Editing a minibinder against a Nonomuraea acyl carrier protein

Target, acyl carrier protein from Nonomuraea: MRDADPADVDRHVTDIWNTVLAVGPGEADATFGELGGTALAALRMAAQIEDRLGVAIAPVTLLHDGTLGALLGRVRAEHAGRCGP

Starting binder: SISEEEYKENGVKRRVLSLGPLTVDVQETSKGNRYFYIGIDYDEEGNKLSKEELKENLEKILDVLNVSEEEREALEETLEFLIENNIKDAIVHQ

In silico complex, binder last:
Amino acid sequence: MRDADPADVDRHVTDIWNTVLAVGPGEADATFGELGGTALAALRMAAQIEDRLGVAIAPVTLLHDGTLGALLGRVRAEHAGRCGP
Amino acid sequence: SISEEEYKENGVKRRVLSLGPLTVDVQETSKGNRYFYIGIDYDEEGNKLSKEELKENLEKILDVLNVSEEEREALEETLEFLIENNIKDAIVHQ
Repeated sequence: MRDADPADVDRHVTDIWNTVLAVGPGEADATFGELGGTALAALRMAAQIEDRLGVAIAPVTLLHDGTLGALLGRVRAEHAGRCGP
Repeated sequence: SISEEEYKENGVKRRVLSLGPLTVDVQETSKGNRYFYIGIDYDEEGNKLSKEELKENLEKILDVLNVSEEEREALEETLEFLIENNIKDAIVHQ
């Protein structure tokens, strides 16, 4: 993957979130728990994020009932660190 | 008999193995990193298994999965924790 483009990271994470939780883009403020997120959903998301972006996100952090926006911030920060300066 | 389903989901290889009330769901990335889910279905009639019987079921599932010694130890410790605390499921990942 070429050097990080924040829009590409956001697009991938959003796709994974929407697919795993079966939600549309109009629910951007809902939390993981409000969308019916389970331990298994958190595991699926973490594995897919790592596979697609090379970023390790602990699945338990998803269970802390965060929003898509919070996840995007965490993944973007971790992805930038992996790509280095 | 172990129930097994395997397929790819969004680029990640998924294997779901069940034996009695015990389910292990494995997500494996293209780089070979593995995420494990372990769950116990307390609502099934067959969910009257002893701790030892649940551990035996887990060992049979893990033999099929061909897990590392480290992975086996983590999953066995997690199962014991679930049983001792009457917890339904957990995620195991290093």

All structures and binding effects described here are computed, and none has been measured.

Round 1. How does the starting binder, the first reference, respond to T29D + N33S? Prediction: the modelled interface deteriorates. In the reference, the binder's strand residue T29 rests against the target's A47, E50 and D51, while N33 on the next strand touches E50 and hydrogen-bonds to it. The variant has no reliable pose, so its contacts are unknown. An aspartate beside two acidic target residues could be repelled, but the edits are not tested separately here. Neither is kept.

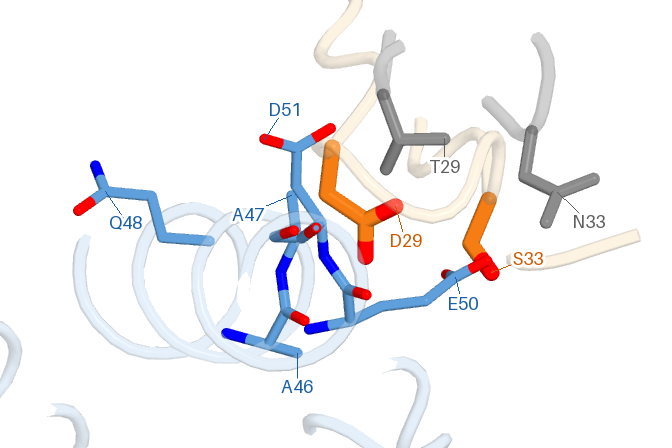
T29D + N33S laid onto the reference pose near target A47, E50 and D51, with old side chains in gray, new ones in orange and target residues in blue. These views use one predicted model apiece and draw its polar contacts as dashes; some don't hold up in repeat predictions, and the text doesn't count them.

Round 2. What follows from N10K + D25G? Prediction: the modelled interaction gets much weaker. The binder's loop residue N10 hydrogen-bonds to target Q48 and R52, and its strand residue D25 lies against target L40. The variant cannot be placed with confidence. Lysine would bring positive charge close to R52, while glycine removes a side chain and tends to loosen a strand, so either edit could be responsible. The reference stands.

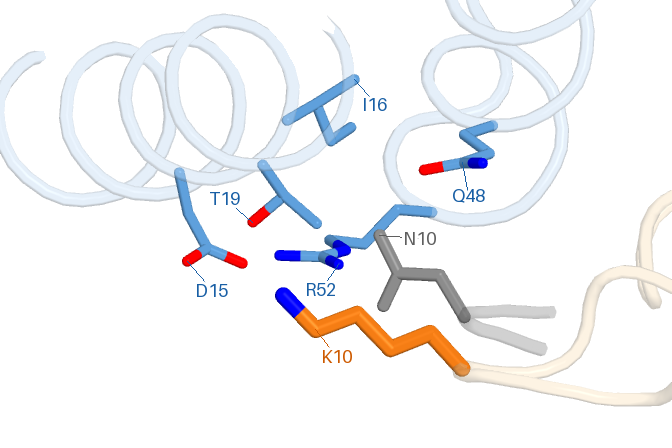
N10K laid onto the reference pose, with target D15, I16, T19, Q48 and R52.

Round 3. What does Q27L + I91V do? Prediction: binding is stronger. Both strand positions keep their target partners, L43, R44 and A47 for residue 27, and A39, L43 and P59 for residue 91. The binder's T29 also gains a hydrogen bond to target E50. Leucine plausibly suits the nonpolar surface of L43 and A47 better than a polar amide does, although the valine's share of the gain is unknown. Both edits enter the reference.

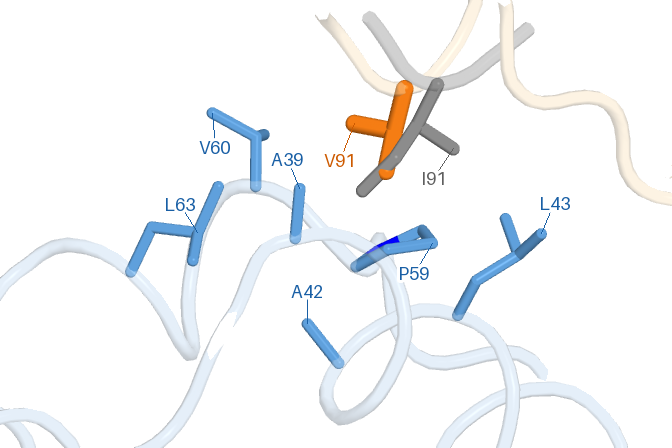
I91V beside target A39, L43, P59 and V60.

Round 4. How does the binder fare with N10D? Prediction: the modelled interface improves. In the current reference, N10 touches target Q48 and hydrogen-bonds to it. Aspartate stays against Q48, gives up that hydrogen bond and forms a salt bridge with target R52. The two side chains are nearly the same shape, so the added negative charge is the likely benefit, which also fits the poor result of the pair containing lysine in round 2. D10 is carried forward.

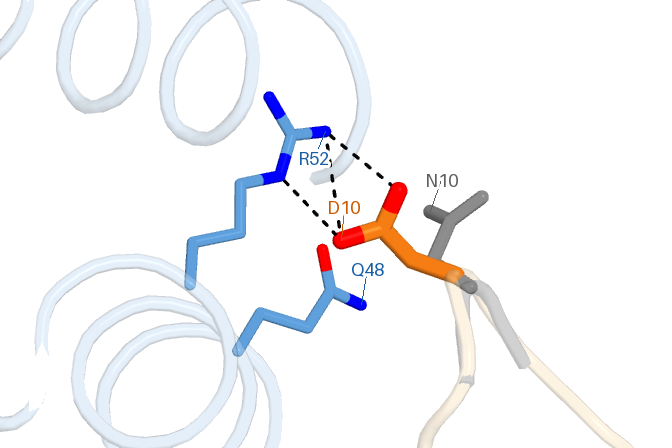
N10D with target Q48 and R52.

Round 5. What is the effect of D25A + N33S? Prediction: the modelled interaction gets weaker. Alanine at 25 no longer holds contact with target L40, and the binder's Y37 loses L40 as well. Serine at 33 still hydrogen-bonds to target E50, but without asparagine's additional packing. Uncovering L40 is a plausible cost, though the pair does not isolate it. Both edits are dropped.

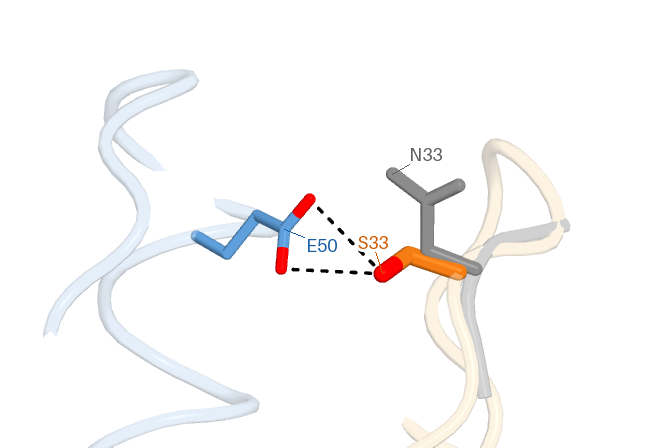
N33S next to target E50.

Round 6. Where does T29H + F36M lead? Prediction: binding is much weaker. The reference's T29 fits against target A47, E50 and D51 and hydrogen-bonds to E50, whereas its F36 only grazes target L43. No dependable pose emerges for the variant. Histidine may be too bulky for the threonine's place, or methionine may disturb the binder's own fold. The reference is unchanged.

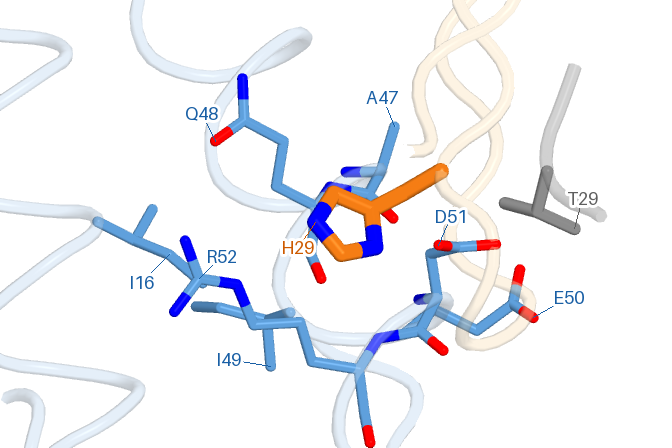
T29H laid onto the reference pose, near target A47, E50 and D51.

Round 7. What happens with Y35H? Prediction: the modelled interface deteriorates sharply. The binder's Y35 extends from its strand across target L43, A46, A47 and E50, and hydrogen-bonds to E50. With histidine, the pose becomes uncertain. Tyrosine offers a broad ring for the nonpolar helix surface together with a polar tip for the glutamate, and the shorter, more polar histidine probably cannot do both jobs. Y35 stays.

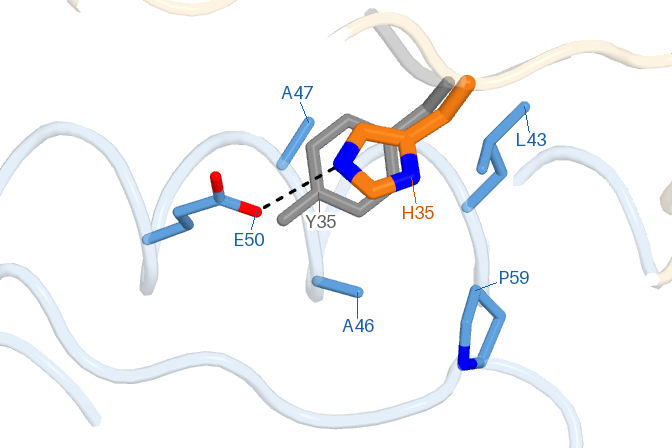
Y35H with target L43, A46, A47, E50 and P59.

Round 8. What comes of F36Y? Prediction: binding is essentially unchanged. Either ring makes only marginal contact with target L43. Neighbouring side chains along a strand point to opposite faces, so with binder Y35 and Y37 facing the target, residue 36 probably points mostly away, where an added hydroxyl matters little. The reference keeps F36.

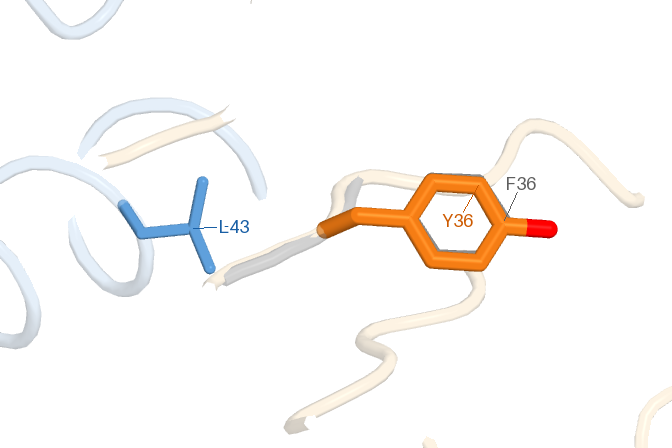
F36Y and target L43.

Round 9. How does R14W affect the complex? Prediction: the modelled interaction gets stronger. The binder's strand residue R14 sits close to target R44, bringing two positive charges together. Tryptophan instead lies against target L40 and R44. The gain likely comes from removing that repulsion, from laying a broad ring along the arginine, or from both. W14 joins the reference.

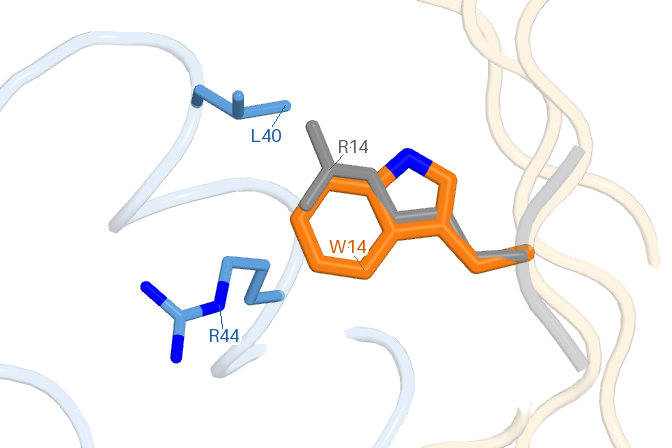
R14W beside target L40 and R44.

Round 10. What results from N33S + V91I? Prediction: the modelled interface improves. Isoleucine, back at its starting position, keeps target A39, L43 and P59 and now also reaches V60. Serine retains the hydrogen bond to target E50 with less packing, while the binder's T29 loses its own hydrogen bond to E50. Fuller coverage of the nonpolar patch may explain the gain, but neither edit can be credited alone. The result does show that S33, part of two weaker variants earlier, can belong to an improved design. Both edits are adopted.

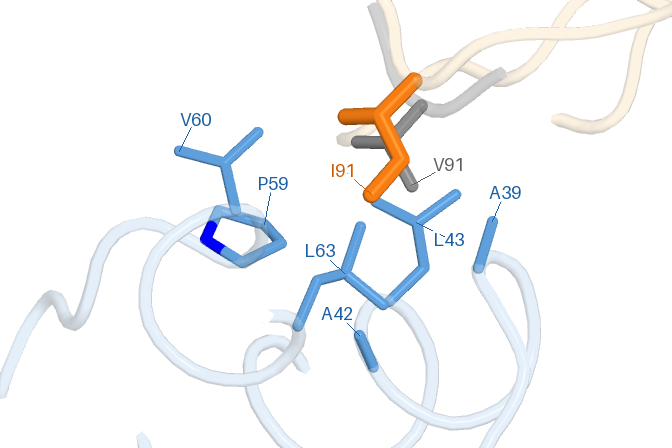
V91I among target A39, L43, P59 and V60.

Round 11. How does F36Y + I91L compare with the reference? Prediction: binding is weaker. Residue 36 still only brushes target L43. Leucine at 91 keeps target A39, L43 and P59 but trades V60 for L63. Since F36Y alone made little difference in round 8, suspicion falls on the leucine, which has isoleucine's size but branches farther from the backbone. Neither edit is retained.

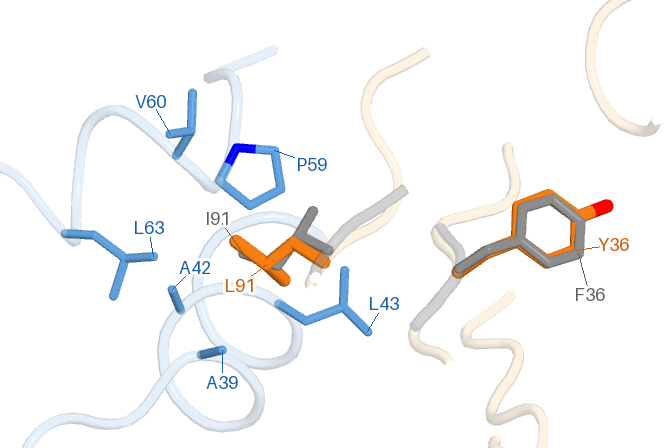
F36Y + I91L, with target L43, P59, V60 and L63.

Round 12. What does L27Y bring about? Prediction: the modelled interaction gets far weaker. The binder's L27 touches target L43, R44 and A47, and tyrosine keeps L43 and R44 but loses A47. Its long ring and hydroxyl may be hard to accommodate in this mostly nonpolar spot, although the contact change alone does not explain so large a drop. L27 remains.

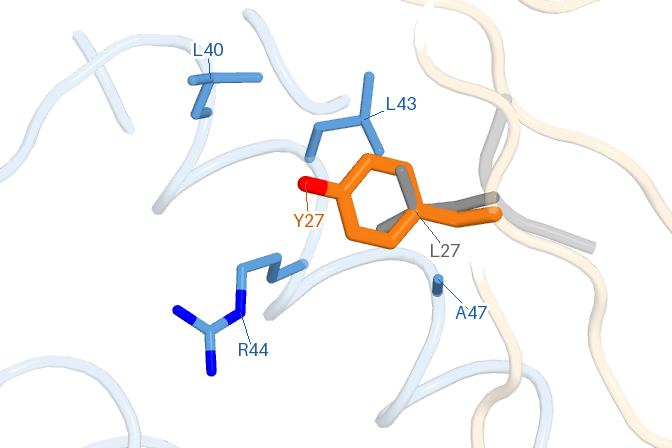
L27Y with target L40, L43, R44 and A47.

Round 13. What is the consequence of E9S? Prediction: the modelled interface deteriorates. E9, on the binder's first strand, forms a salt bridge with target R44. Serine is short and uncharged and makes no lasting contact with the target, so the lost charge pair is the likely cause. The reference keeps E9.

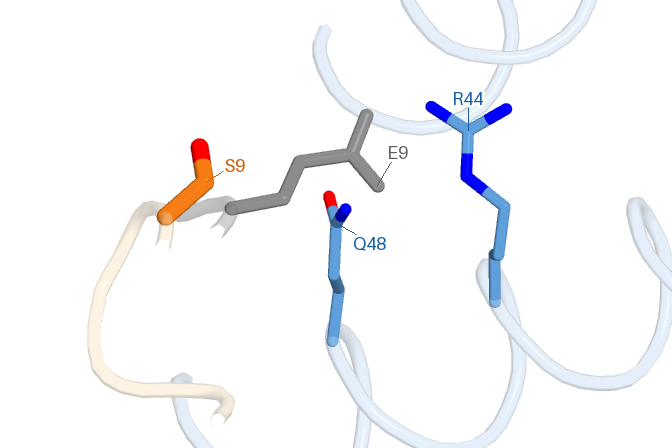
E9S near target R44 and Q48.

Round 14. How does the design behave with W14R + L27F? Prediction: the modelled interaction stays about as strong. Residue 14 gives up its contact with target R44 and only skims L40. Phenylalanine at 27 keeps target L43 and R44 and exchanges A47 for L40. Because arginine was worse than tryptophan in round 9, phenylalanine may be offsetting a loss, though it is not tested alone. This also suggests that tyrosine's trouble in round 12 is more than having a ring or losing A47, and may involve its hydroxyl. The reference does not change.

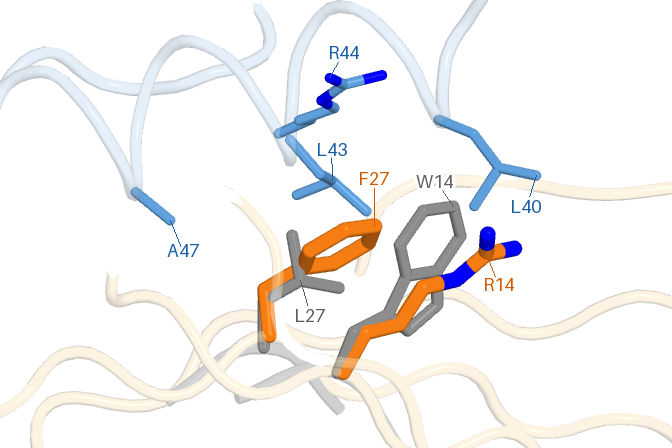
W14R + L27F with target L40, L43, R44 and A47.

Round 15. What happens under E9L + Y35V? Prediction: binding is far weaker. The reference uses E9 for its salt bridge to target R44, and Y35 to cover target L43, A46, A47 and P59 and hydrogen-bond to E50. The variant finds no trustworthy pose. Leucine cannot pair with a charge, and valine has neither tyrosine's reach nor its hydroxyl. Both positions suffered from single edits earlier, so both may contribute. The pair is discarded.

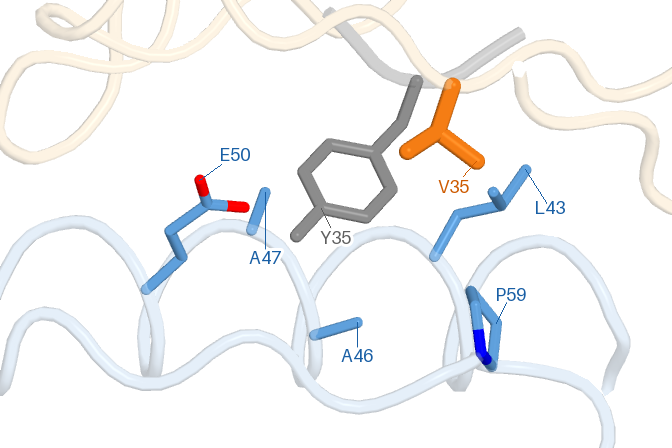
Y35V with target L43, A46, A47, E50 and P59.

Round 16. What does I91L do by itself? Prediction: the modelled interaction gets weaker. Leucine holds on to target A39, L43 and P59 but misses V60, and the binder's T29 loses contact with target E50. This supports the reading of round 11: shape appears to matter at 91, beyond size and nonpolar character. I91 stays.

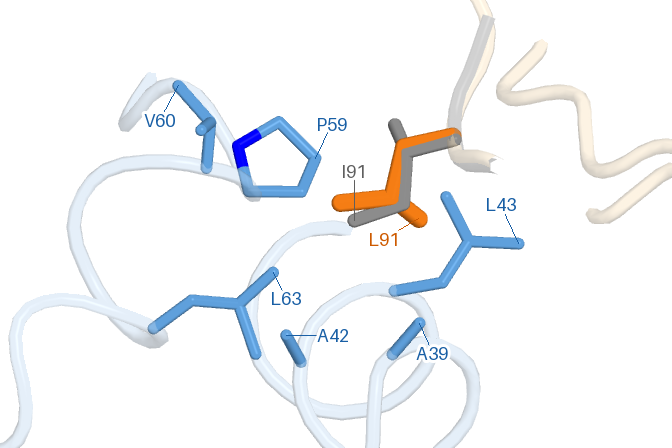
I91L beside target A39, L43, P59 and V60.

Round 17. What is the outcome of W14Y + F36I? Prediction: the modelled interface deteriorates greatly. Tyrosine at 14 still lies against target R44 and adds a hydrogen bond to Q48, while residue 36 remains at the fringe of target L43. Elsewhere, binder T29 loses target E50, Y37 loses A39, and I91 loses V60. These scattered losses suggest that the binder's sheet sits differently on the target, outweighing the new hydrogen bond, but the cause cannot be assigned to one edit. Neither is taken up.

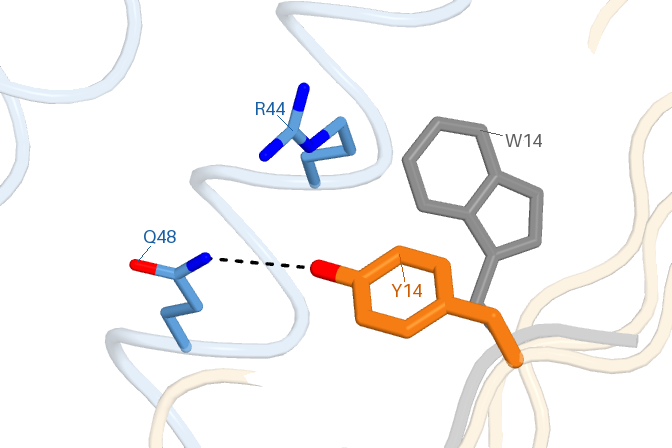
W14Y with target R44 and Q48.

The best design overall is the reference from round 10, which differs from the start by N10D + R14W + Q27L + N33S. Its modelled interface is confidently placed, and its predicted binding is far stronger than the starting binder's.

Final binder: SISEEEYKEDGVKWRVLSLGPLTVDVLETSKGSRYFYIGIDYDEEGNKLSKEELKENLEKILDVLNVSEEEREALEETLEFLIENNIKDAIVHQ

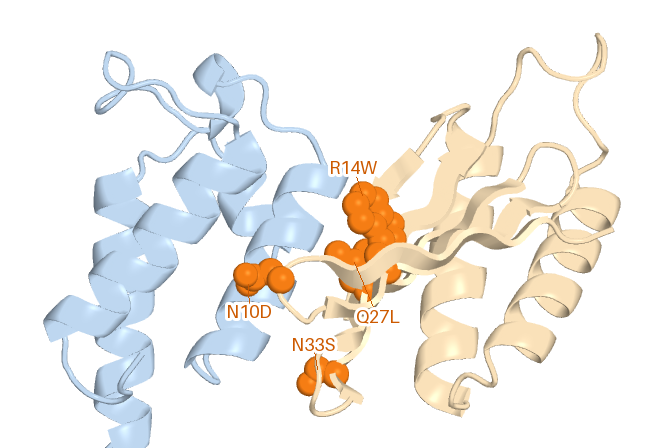
The whole final complex, with the target in pale blue, the binder in pale orange and the side chains that differ from the start as orange spheres.

Against this target, the predictions favor a sheet that covers the nonpolar helical surface around target L40, L43, A47, P59 and V60. On the binder, that means tyrosine at 35, whose ring covers this surface and whose hydroxyl can reach target E50; a nonpolar residue at 27, with leucine the best supported; and isoleucine rather than leucine at 91. Binder V12 and Y37 add coverage but are never edited.

Around that core, the predictions favor acidic residues at binder positions 9 and 10 to pair with target R44 and R52, and tryptophan at 14 against R44. Small polar residues, binder T29, S30 and S33, meet the target's E50 and D51, and binder D25 maintains contact with target L40.

The predictions argue against histidine at 35, tyrosine at 27 and removing the charge at 9, and generally against positive charge facing the target's arginines. On the weaker evidence of paired edits, they also discourage aspartate or histidine at 29, shrinking residue 25, and nonaromatic replacements at 36.